User: A lysine on one of this target's strands is ringed by side chains from two helices of a 77-residue minibinder. The target is the ribonuclease P protein component from Alphaproteobacteria.

Target sequence: MTRRTDIARLRKRRDFLAAAGGRKWAAMSLVLQARERADEDEPRVGFTVTKKVGGAVVRNRARRRLKAAASEILPLAAKQGYDYVLVGRASTLTRAWPDLLDDLRAAMTKVHGAKPHGSQRPARGRPSQRITEGQPSSGGKEDTSHG

Starting binder: ESLYEDAMRLFNQYEELVRRNPGLRYSEEAFELMYNASAAYTLFREQYIYENGGSTPEIDRMHRRMYEIWWDMLEPQ

Folding the sequences together gives this model.
Amino acid sequence: MTRRTDIARLRKRRDFLAAAGGRKWAAMSLVLQARERADEDEPRVGFTVTKKVGGAVVRNRARRRLKAAASEILPLAAKQGYDYVLVGRASTLTRAWPDLLDDLRAAMTKVHGAKPHGSQRPARGRPSQRITEGQPSSGGKEDTSHG
Amino acid sequence: ESLYEDAMRLFNQYEELVRRNPGLRYSEEAFELMYNASAAYTLFREQYIYENGGSTPEIDRMHRRMYEIWWDMLEPQ
């Protein structure tokens, strides 16, 4: 039997690109991408780093930290039908381990928060509002319900 | 500011940064500008689809442009 803590790996370049189009949340030590697929198969996880994180040894260390964090957090937090990508950055290397885990937990909560149906607006207490759909396009069609 | 206005302002800042300093294309500053722009535009697009019953070619093109730029800042897979 497969261990329940194993999460399938994202392997195809096109799937990494697709995840880049999904929701993203930046925590202090990582960026998490989440993309809902059109199926209900097992979750998958991929790991990468920004190009400027450092040389190969530094990049491999960052990826290793992210893999370990994912092994702790994702078995309980990941949802069927989702692809996740964890992106390492320079702070991935220096973040204390418990804080890195908390960053990933928070990011998972954020990317799985309210969906567009009934989505939360950024009601950050700003006076600004969702203004016009002032798109440069020929949008003769405006306004609709939202939520 | 709206999600659209936030996304476009950040994208324009990214474009100006890289135009003035091509060597900063993969810097942490460029990454953060495009990550934030792409994240805001993604949420804008989700909201637009919900409110309008679908996207537009213009919104889809800009959405893809932004996330492809950001994705290119990551190590190859």

How do they fit together?

Reply: Every structure and outcome here is computed rather than measured, so real binding may differ. That lysine is target K24, met by binder Y35, S38, A39 and T42 from helix 2 and W70 from helix 3. Helix 3 also lies against a target helix, and the binder's tail follows target T48 to K51. This design is the first baseline, the best so far, against which a mutant is judged.

User: Binder A39, in helix 2, rests against target K24. True or false: A39→E strengthens binding.

Reply: False; predicted binding gets much weaker. The binder adopts a different pose, with E39 forming salt bridges to target R9 and R63. The original fit probably leaves too little room for glutamate, despite the nearby positive charge.

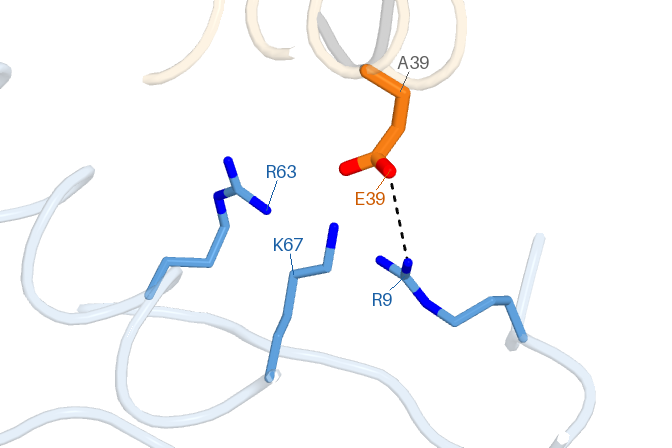
A39→E near target R9 and R63, with the old binder laid onto the new pose, the old side chain gray, the new one orange and target residues blue. Dashes in these pictures mark polar contacts in a single prediction; the text follows the consensus of the predictions, so the two can differ.

User: Binder F31, also in helix 2, packs against target V31 and T50. Would F31→A hurt how the binder sticks?

Reply: Yes, it's predicted to hurt badly. The mutant has no reliable placement on the target. A lone methyl group presumably cannot cover the nonpolar surface that the ring does.

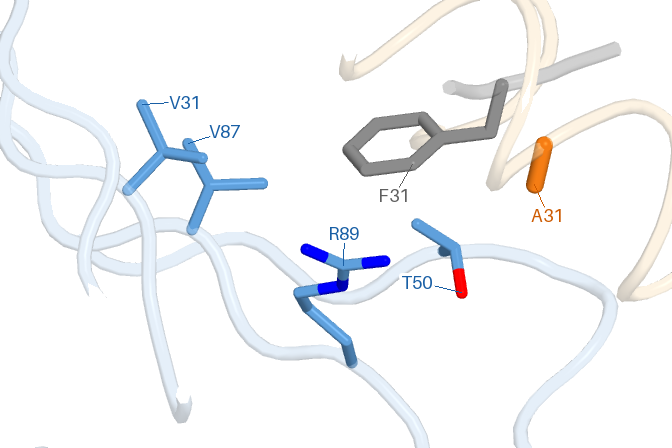
F31→A beside target V31 and T50.

User: Binder S38, in helix 2, hydrogen-bonds to target K24. What happens to binding with S38→W?

Reply: Binding probably deteriorates sharply. No convincing complex emerges, and a likely reason is that tryptophan sacrifices serine's hydrogen bond while forcing bulk into a tight space.

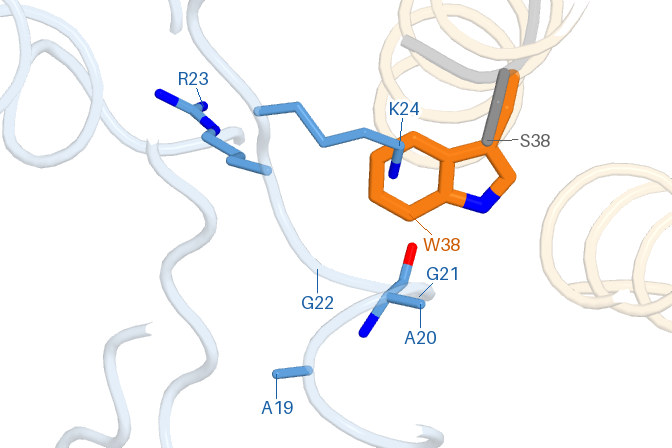
S38→W laid onto the baseline pose, near target A20, G22 and K24.

User: Binder W70, in helix 3, contacts target A20, K24, V31 and Q33. Is W70→H tolerated without loss of affinity?

Reply: Yes, predicted affinity is about unchanged. H70 still touches target K24 and hydrogen-bonds to target Q33. As the pose shifts, binder T42 trades its bond to target K24 for contact with target G22, and binder E46 leaves target P116. The new polar contact may offset the lost packing. The baseline keeps W70.

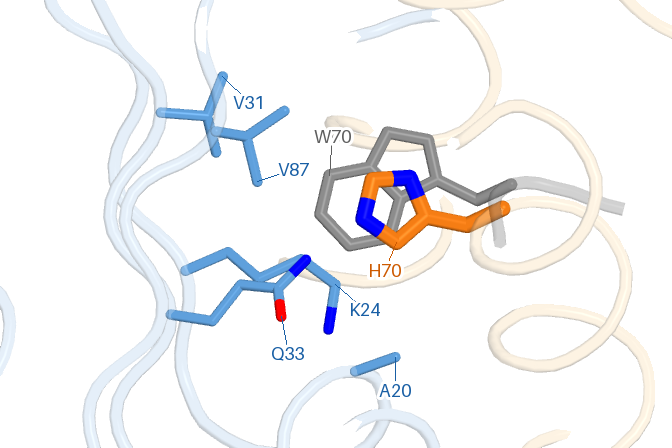
W70→H among target A20, K24, V31 and Q33.

User: Binder E46, in helix 2, lies against target R23 and P116 and forms a salt bridge with that arginine. True or false: E46→Q strengthens binding.

Reply: False; binding is expected to be far weaker, and the binder's position becomes uncertain. Glutamine has nearly the same shape but no charge, which suggests that the salt bridge matters.

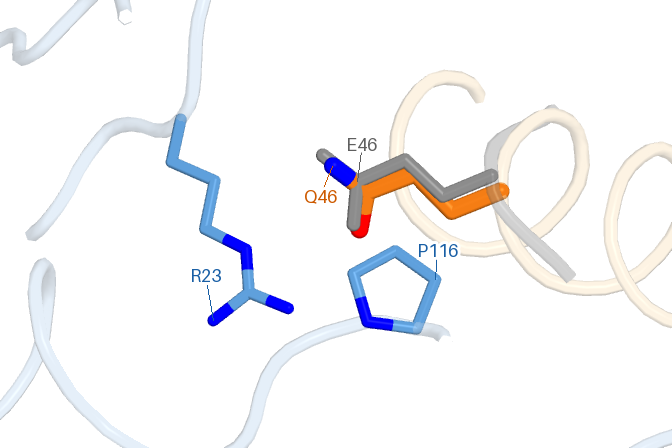
E46→Q laid onto the baseline pose, beside target R23 and P116.

User: Would E46→L, replacing that same partner of target R23 with a hydrophobic residue, hurt binding?

Reply: Yes, the predicted loss is large. L46 still leans on target R23 in a shifted pose, but the salt bridge is gone, as is the hydrogen bond from binder Q77 to target T48. Packing alone apparently cannot replace the charge.

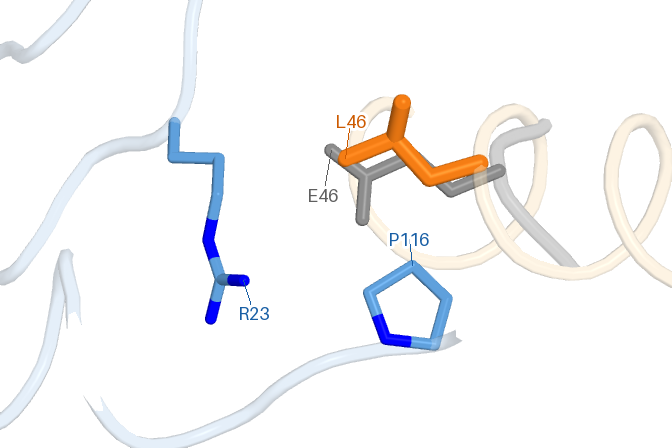
E46→L beside target R23 and P116.

User: Back at binder F31, over target V31 and T50, what happens with F31→L?

Reply: Binding probably falls steeply, with no dependable pose. Leucine is hydrophobic too, so the patch seems to need the reach or flat face of the ring.

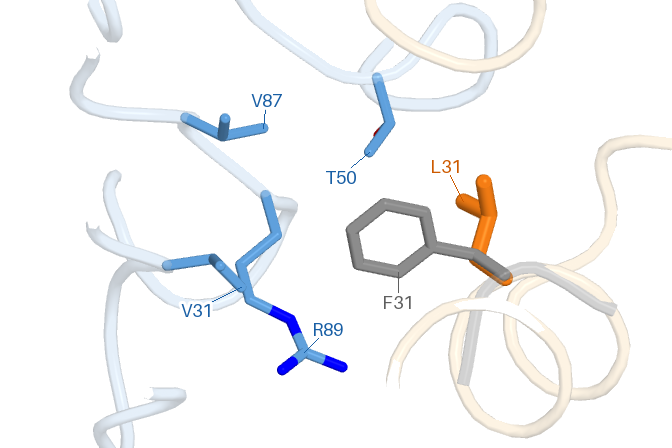
F31→L laid onto the baseline pose, near target V31 and T50.

User: Is S38→Q, at the serine bonded to target K24, tolerated without loss of affinity?

Reply: No, much of the predicted affinity is lost, and no clear binding mode remains. Glutamine can hydrogen-bond but, like tryptophan, is larger than serine, so limited space could explain both mutants.

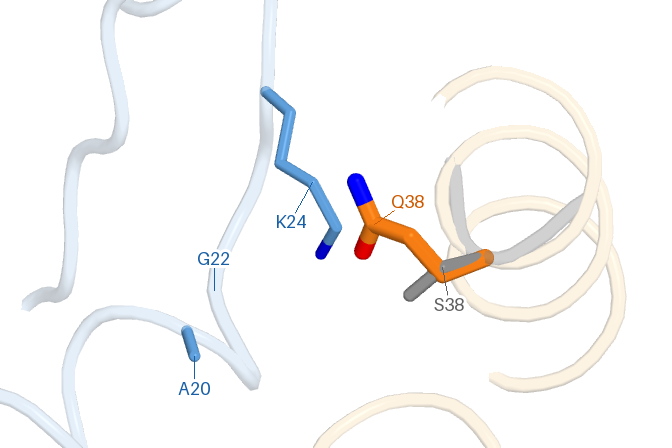
S38→Q laid onto the baseline pose, near target A20, G22 and K24.

User: Binder Y50, late in helix 2, contacts target P116, H117 and H146. True or false: Y50→L strengthens binding.

Reply: False; modelled binding gets weaker. The pose shifts, and L50 only grazes target P116. The longer aromatic side chain probably reaches this target loop better.

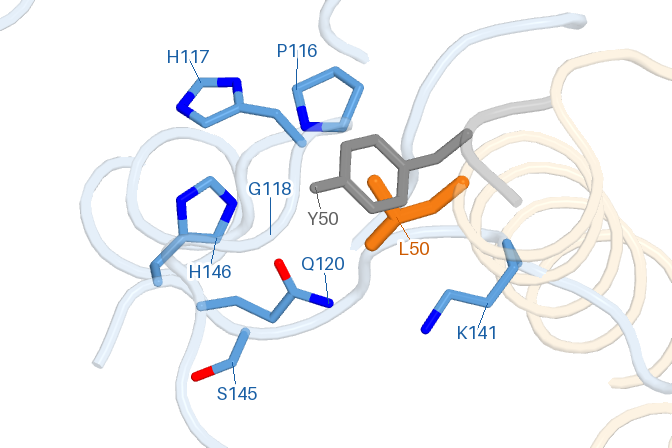
Y50→L with target P116, H117 and H146.

User: Would F31→N hurt, putting an amide where the ring meets target V31 and T50?

Reply: Yes, it's predicted to hurt greatly, leaving the docking unresolved. A small polar group is a poor match for nonpolar surface. With alanine and leucine faring similarly, the aromatic ring looks important.

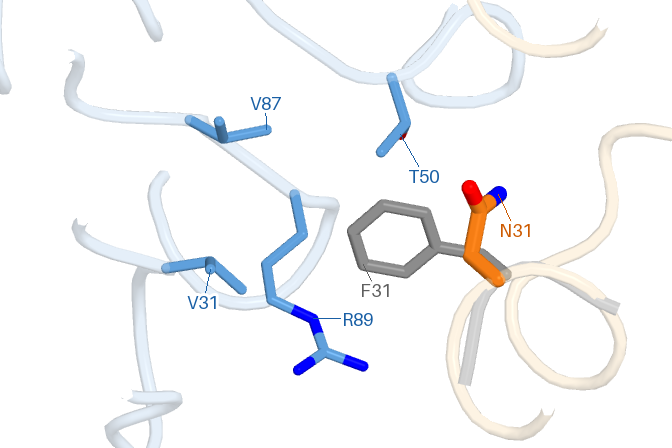
F31→N laid onto the baseline pose, near target V31 and T50.

User: Binder E28, early in helix 2, forms a salt bridge with target R89. What happens when the binder carries E28→M?

Reply: Binding probably improves, and M28 joins the baseline. Methionine makes no lasting target contact, but the pose shifts. Binder W70 now hydrogen-bonds to target Q33 instead of packing against it, and binder T42 exchanges its bond to target K24 for contact with target G22. The gain may come from this reseating, since M28's own contacts do not explain it.

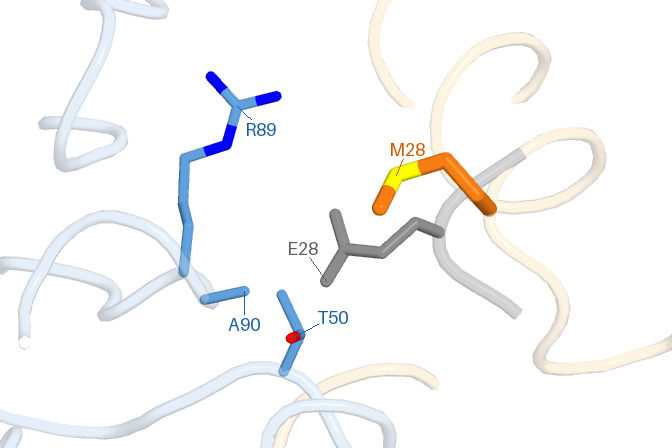
E28→M near target T50, R89 and A90.

User: Binder Y26, in the loop before helix 2, rests on target K51 in this baseline. Is Y26→Q tolerated without loss of affinity?

Reply: Yes, computed affinity stays about level. The pose shifts and Q26 just brushes target K51 and K52, suggesting that the ring's contact adds little. Y26 stays in the baseline.

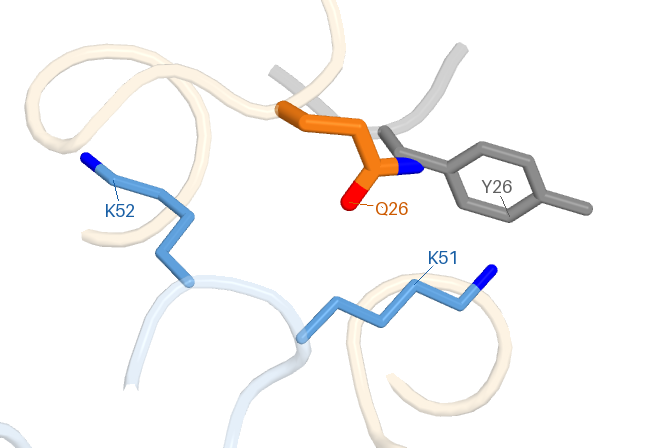
Y26→Q beside target K51 and K52.

User: Binder P76, in the tail, has only glancing contact with target R13 and T48. True or false: P76→H strengthens binding.

Reply: False; predicted binding is far weaker, with no trustworthy pose. Such light contacts hardly account for that. Proline restricts the backbone, so it may hold the neighbouring tail residues in a shape that fits the target.

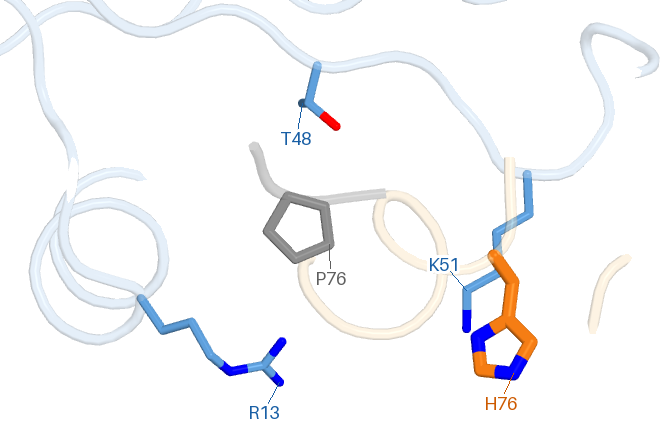
P76→H laid onto the baseline pose, near target R13, T48 and K51.

User: Binder Q47, in helix 2, skims target P116, H117 and G118. Would Q47→L hurt?

Reply: Yes, it's expected to hurt severely, and the binder can no longer be placed with confidence. A polar side chain may suit this edge of the interface, but the contacts leave the size of the loss unexplained.

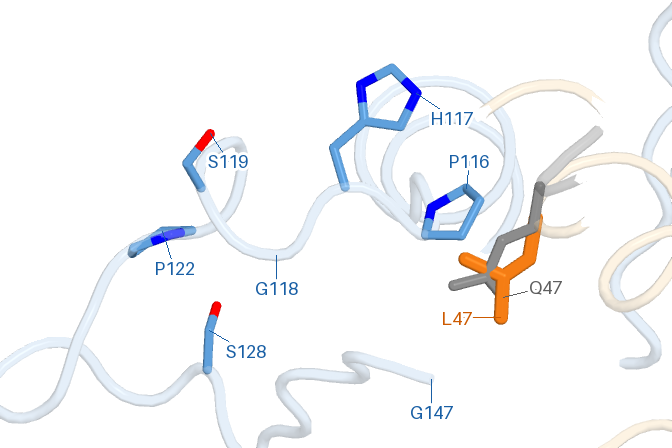
Q47→L near target P116, H117 and G118.

User: Binder W71, in helix 3, sits against R13, F16, L17 and A20 on the target helix. What happens with W71→Y?

Reply: Binding probably improves, so the baseline now carries Y71 along with M28. Tyrosine touches the same target residues in a shifted pose. Its smaller ring may settle more comfortably against the helix, though no new contact accounts for the gain.

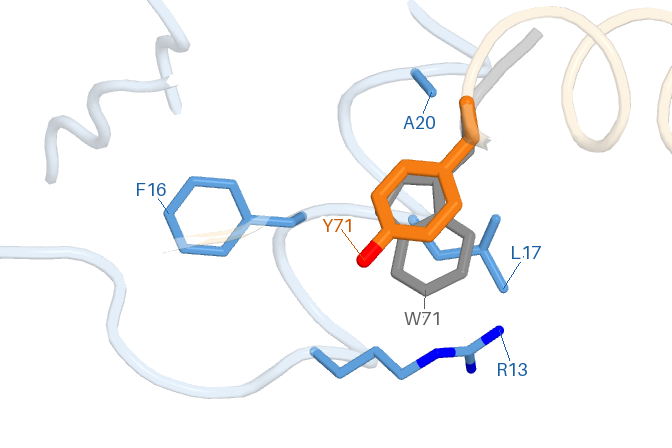
W71→Y against target R13, F16, L17 and A20.

User: Binder L3, in helix 1, has no stable contact with the target. Is L3→Y tolerated without loss of affinity?

Reply: No, predicted affinity drops. Y3 reaches target P127, while the pose shifts and binder W70 loses contact with target V31. The added peripheral contact may come at the expense of central packing.

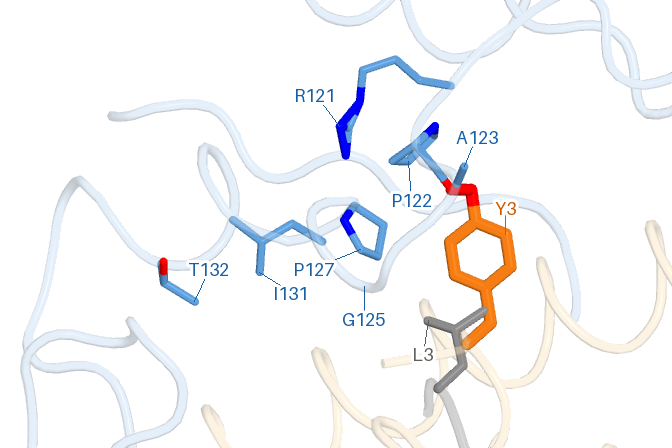
L3→Y near target G125, P127 and I131.

User: Binder E75, in the tail, makes backbone hydrogen bonds with target T48 and V49, lies against target V49, K51 and R59, and forms a salt bridge with that arginine. True or false: E75→Y strengthens binding.

Reply: False; computed binding gets much weaker, and no well-defined complex forms. A bulky ring may disturb the tail's backbone pairing with the target strand. The swap also removes a charge, and this mutant cannot separate the two effects.

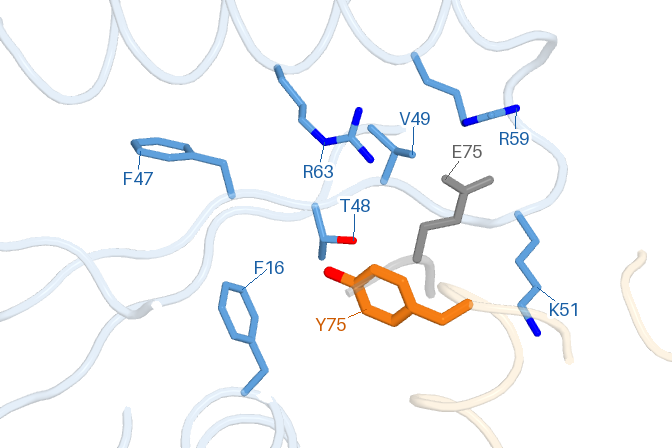
E75→Y laid onto the baseline pose, near target T48, V49, K51 and R59.

User: Binder S2, just before helix 1, makes no consistent target contact. Would S2→M hurt?

Reply: No, it's predicted to have no real effect. The pose shifts, but M2 finds no steady partner either, which is probably why the swap matters so little. The baseline keeps S2.

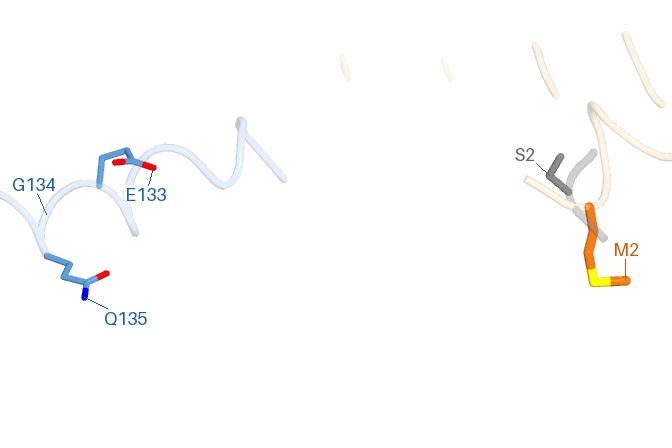
S2→M with target E133, G134 and Q135.

User: Binder E32, in helix 2, forms a salt bridge with target R89. What happens to binding with E32→N?

Reply: Binding probably improves, and N32 is carried forward. It makes only faint contact with target R89, and in the shifted pose binder E75 loses its salt bridge to target R59. These losses do not explain the gain, but they suggest that neither bridge is essential.

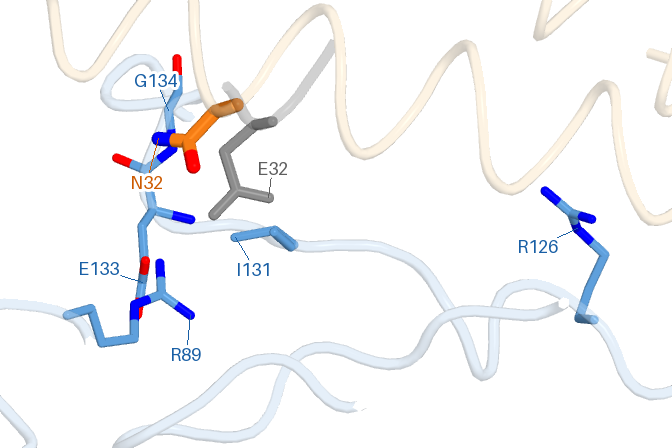
E32→N near target R89.

User: Which design ranks highest overall?

Reply: The one combining E28→M, W71→Y and E32→N. It is predicted to bind far better than the start, and its interface is modelled with confidence.

Its sequence: ESLYEDAMRLFNQYEELVRRNPGLRYSMEAFNLMYNASAAYTLFREQYIYENGGSTPEIDRMHRRMYEIWYDMLEPQ

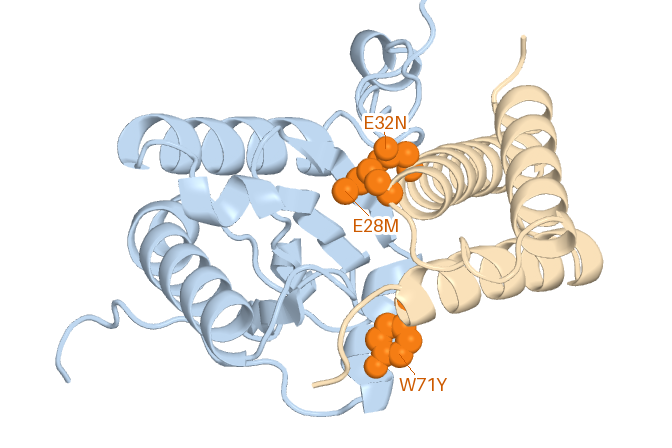
The whole final complex, with the target pale blue, the binder pale orange and side chains that differ from the start as orange spheres.

User: What does this target want from a binder?

Reply: Along binder helix 2, the predictions favor an aromatic F31 against target T50, small S38 and A39 beside target K24, a negative E46 paired with target R23, and Q47 and an aromatic Y50 near target H117. Binder Y35 also hydrogen-bonds to the backbone of target K24 and A26, though no swap tests it. At binder positions 28 and 32, neutral methionine and asparagine are preferred to glutamates that pair with target R89, so each salt bridge needs judging separately.

In helix 3, they favor tyrosine over tryptophan at 71, against target R13, F16, L17 and A20. Binder position 70 accepts tryptophan or histidine, either of which can touch target K24 and hydrogen-bond to target Q33. In the tail, they favor keeping E75, whose backbone pairs with target V49, and the proline beside it. Binder D72, M73, L74 and Q77 add untested contacts along target T48 to K51, while binder positions 2 and 26 are indifferent to the swaps tried.

The predictions argue against enlarging binder residues 38 or 39, removing the rings at 31 or 50, neutralizing 46, or placing leucine at 47, tyrosine at 3 or 75, or histidine at 76. Light contact with the target does not make a position safe to change.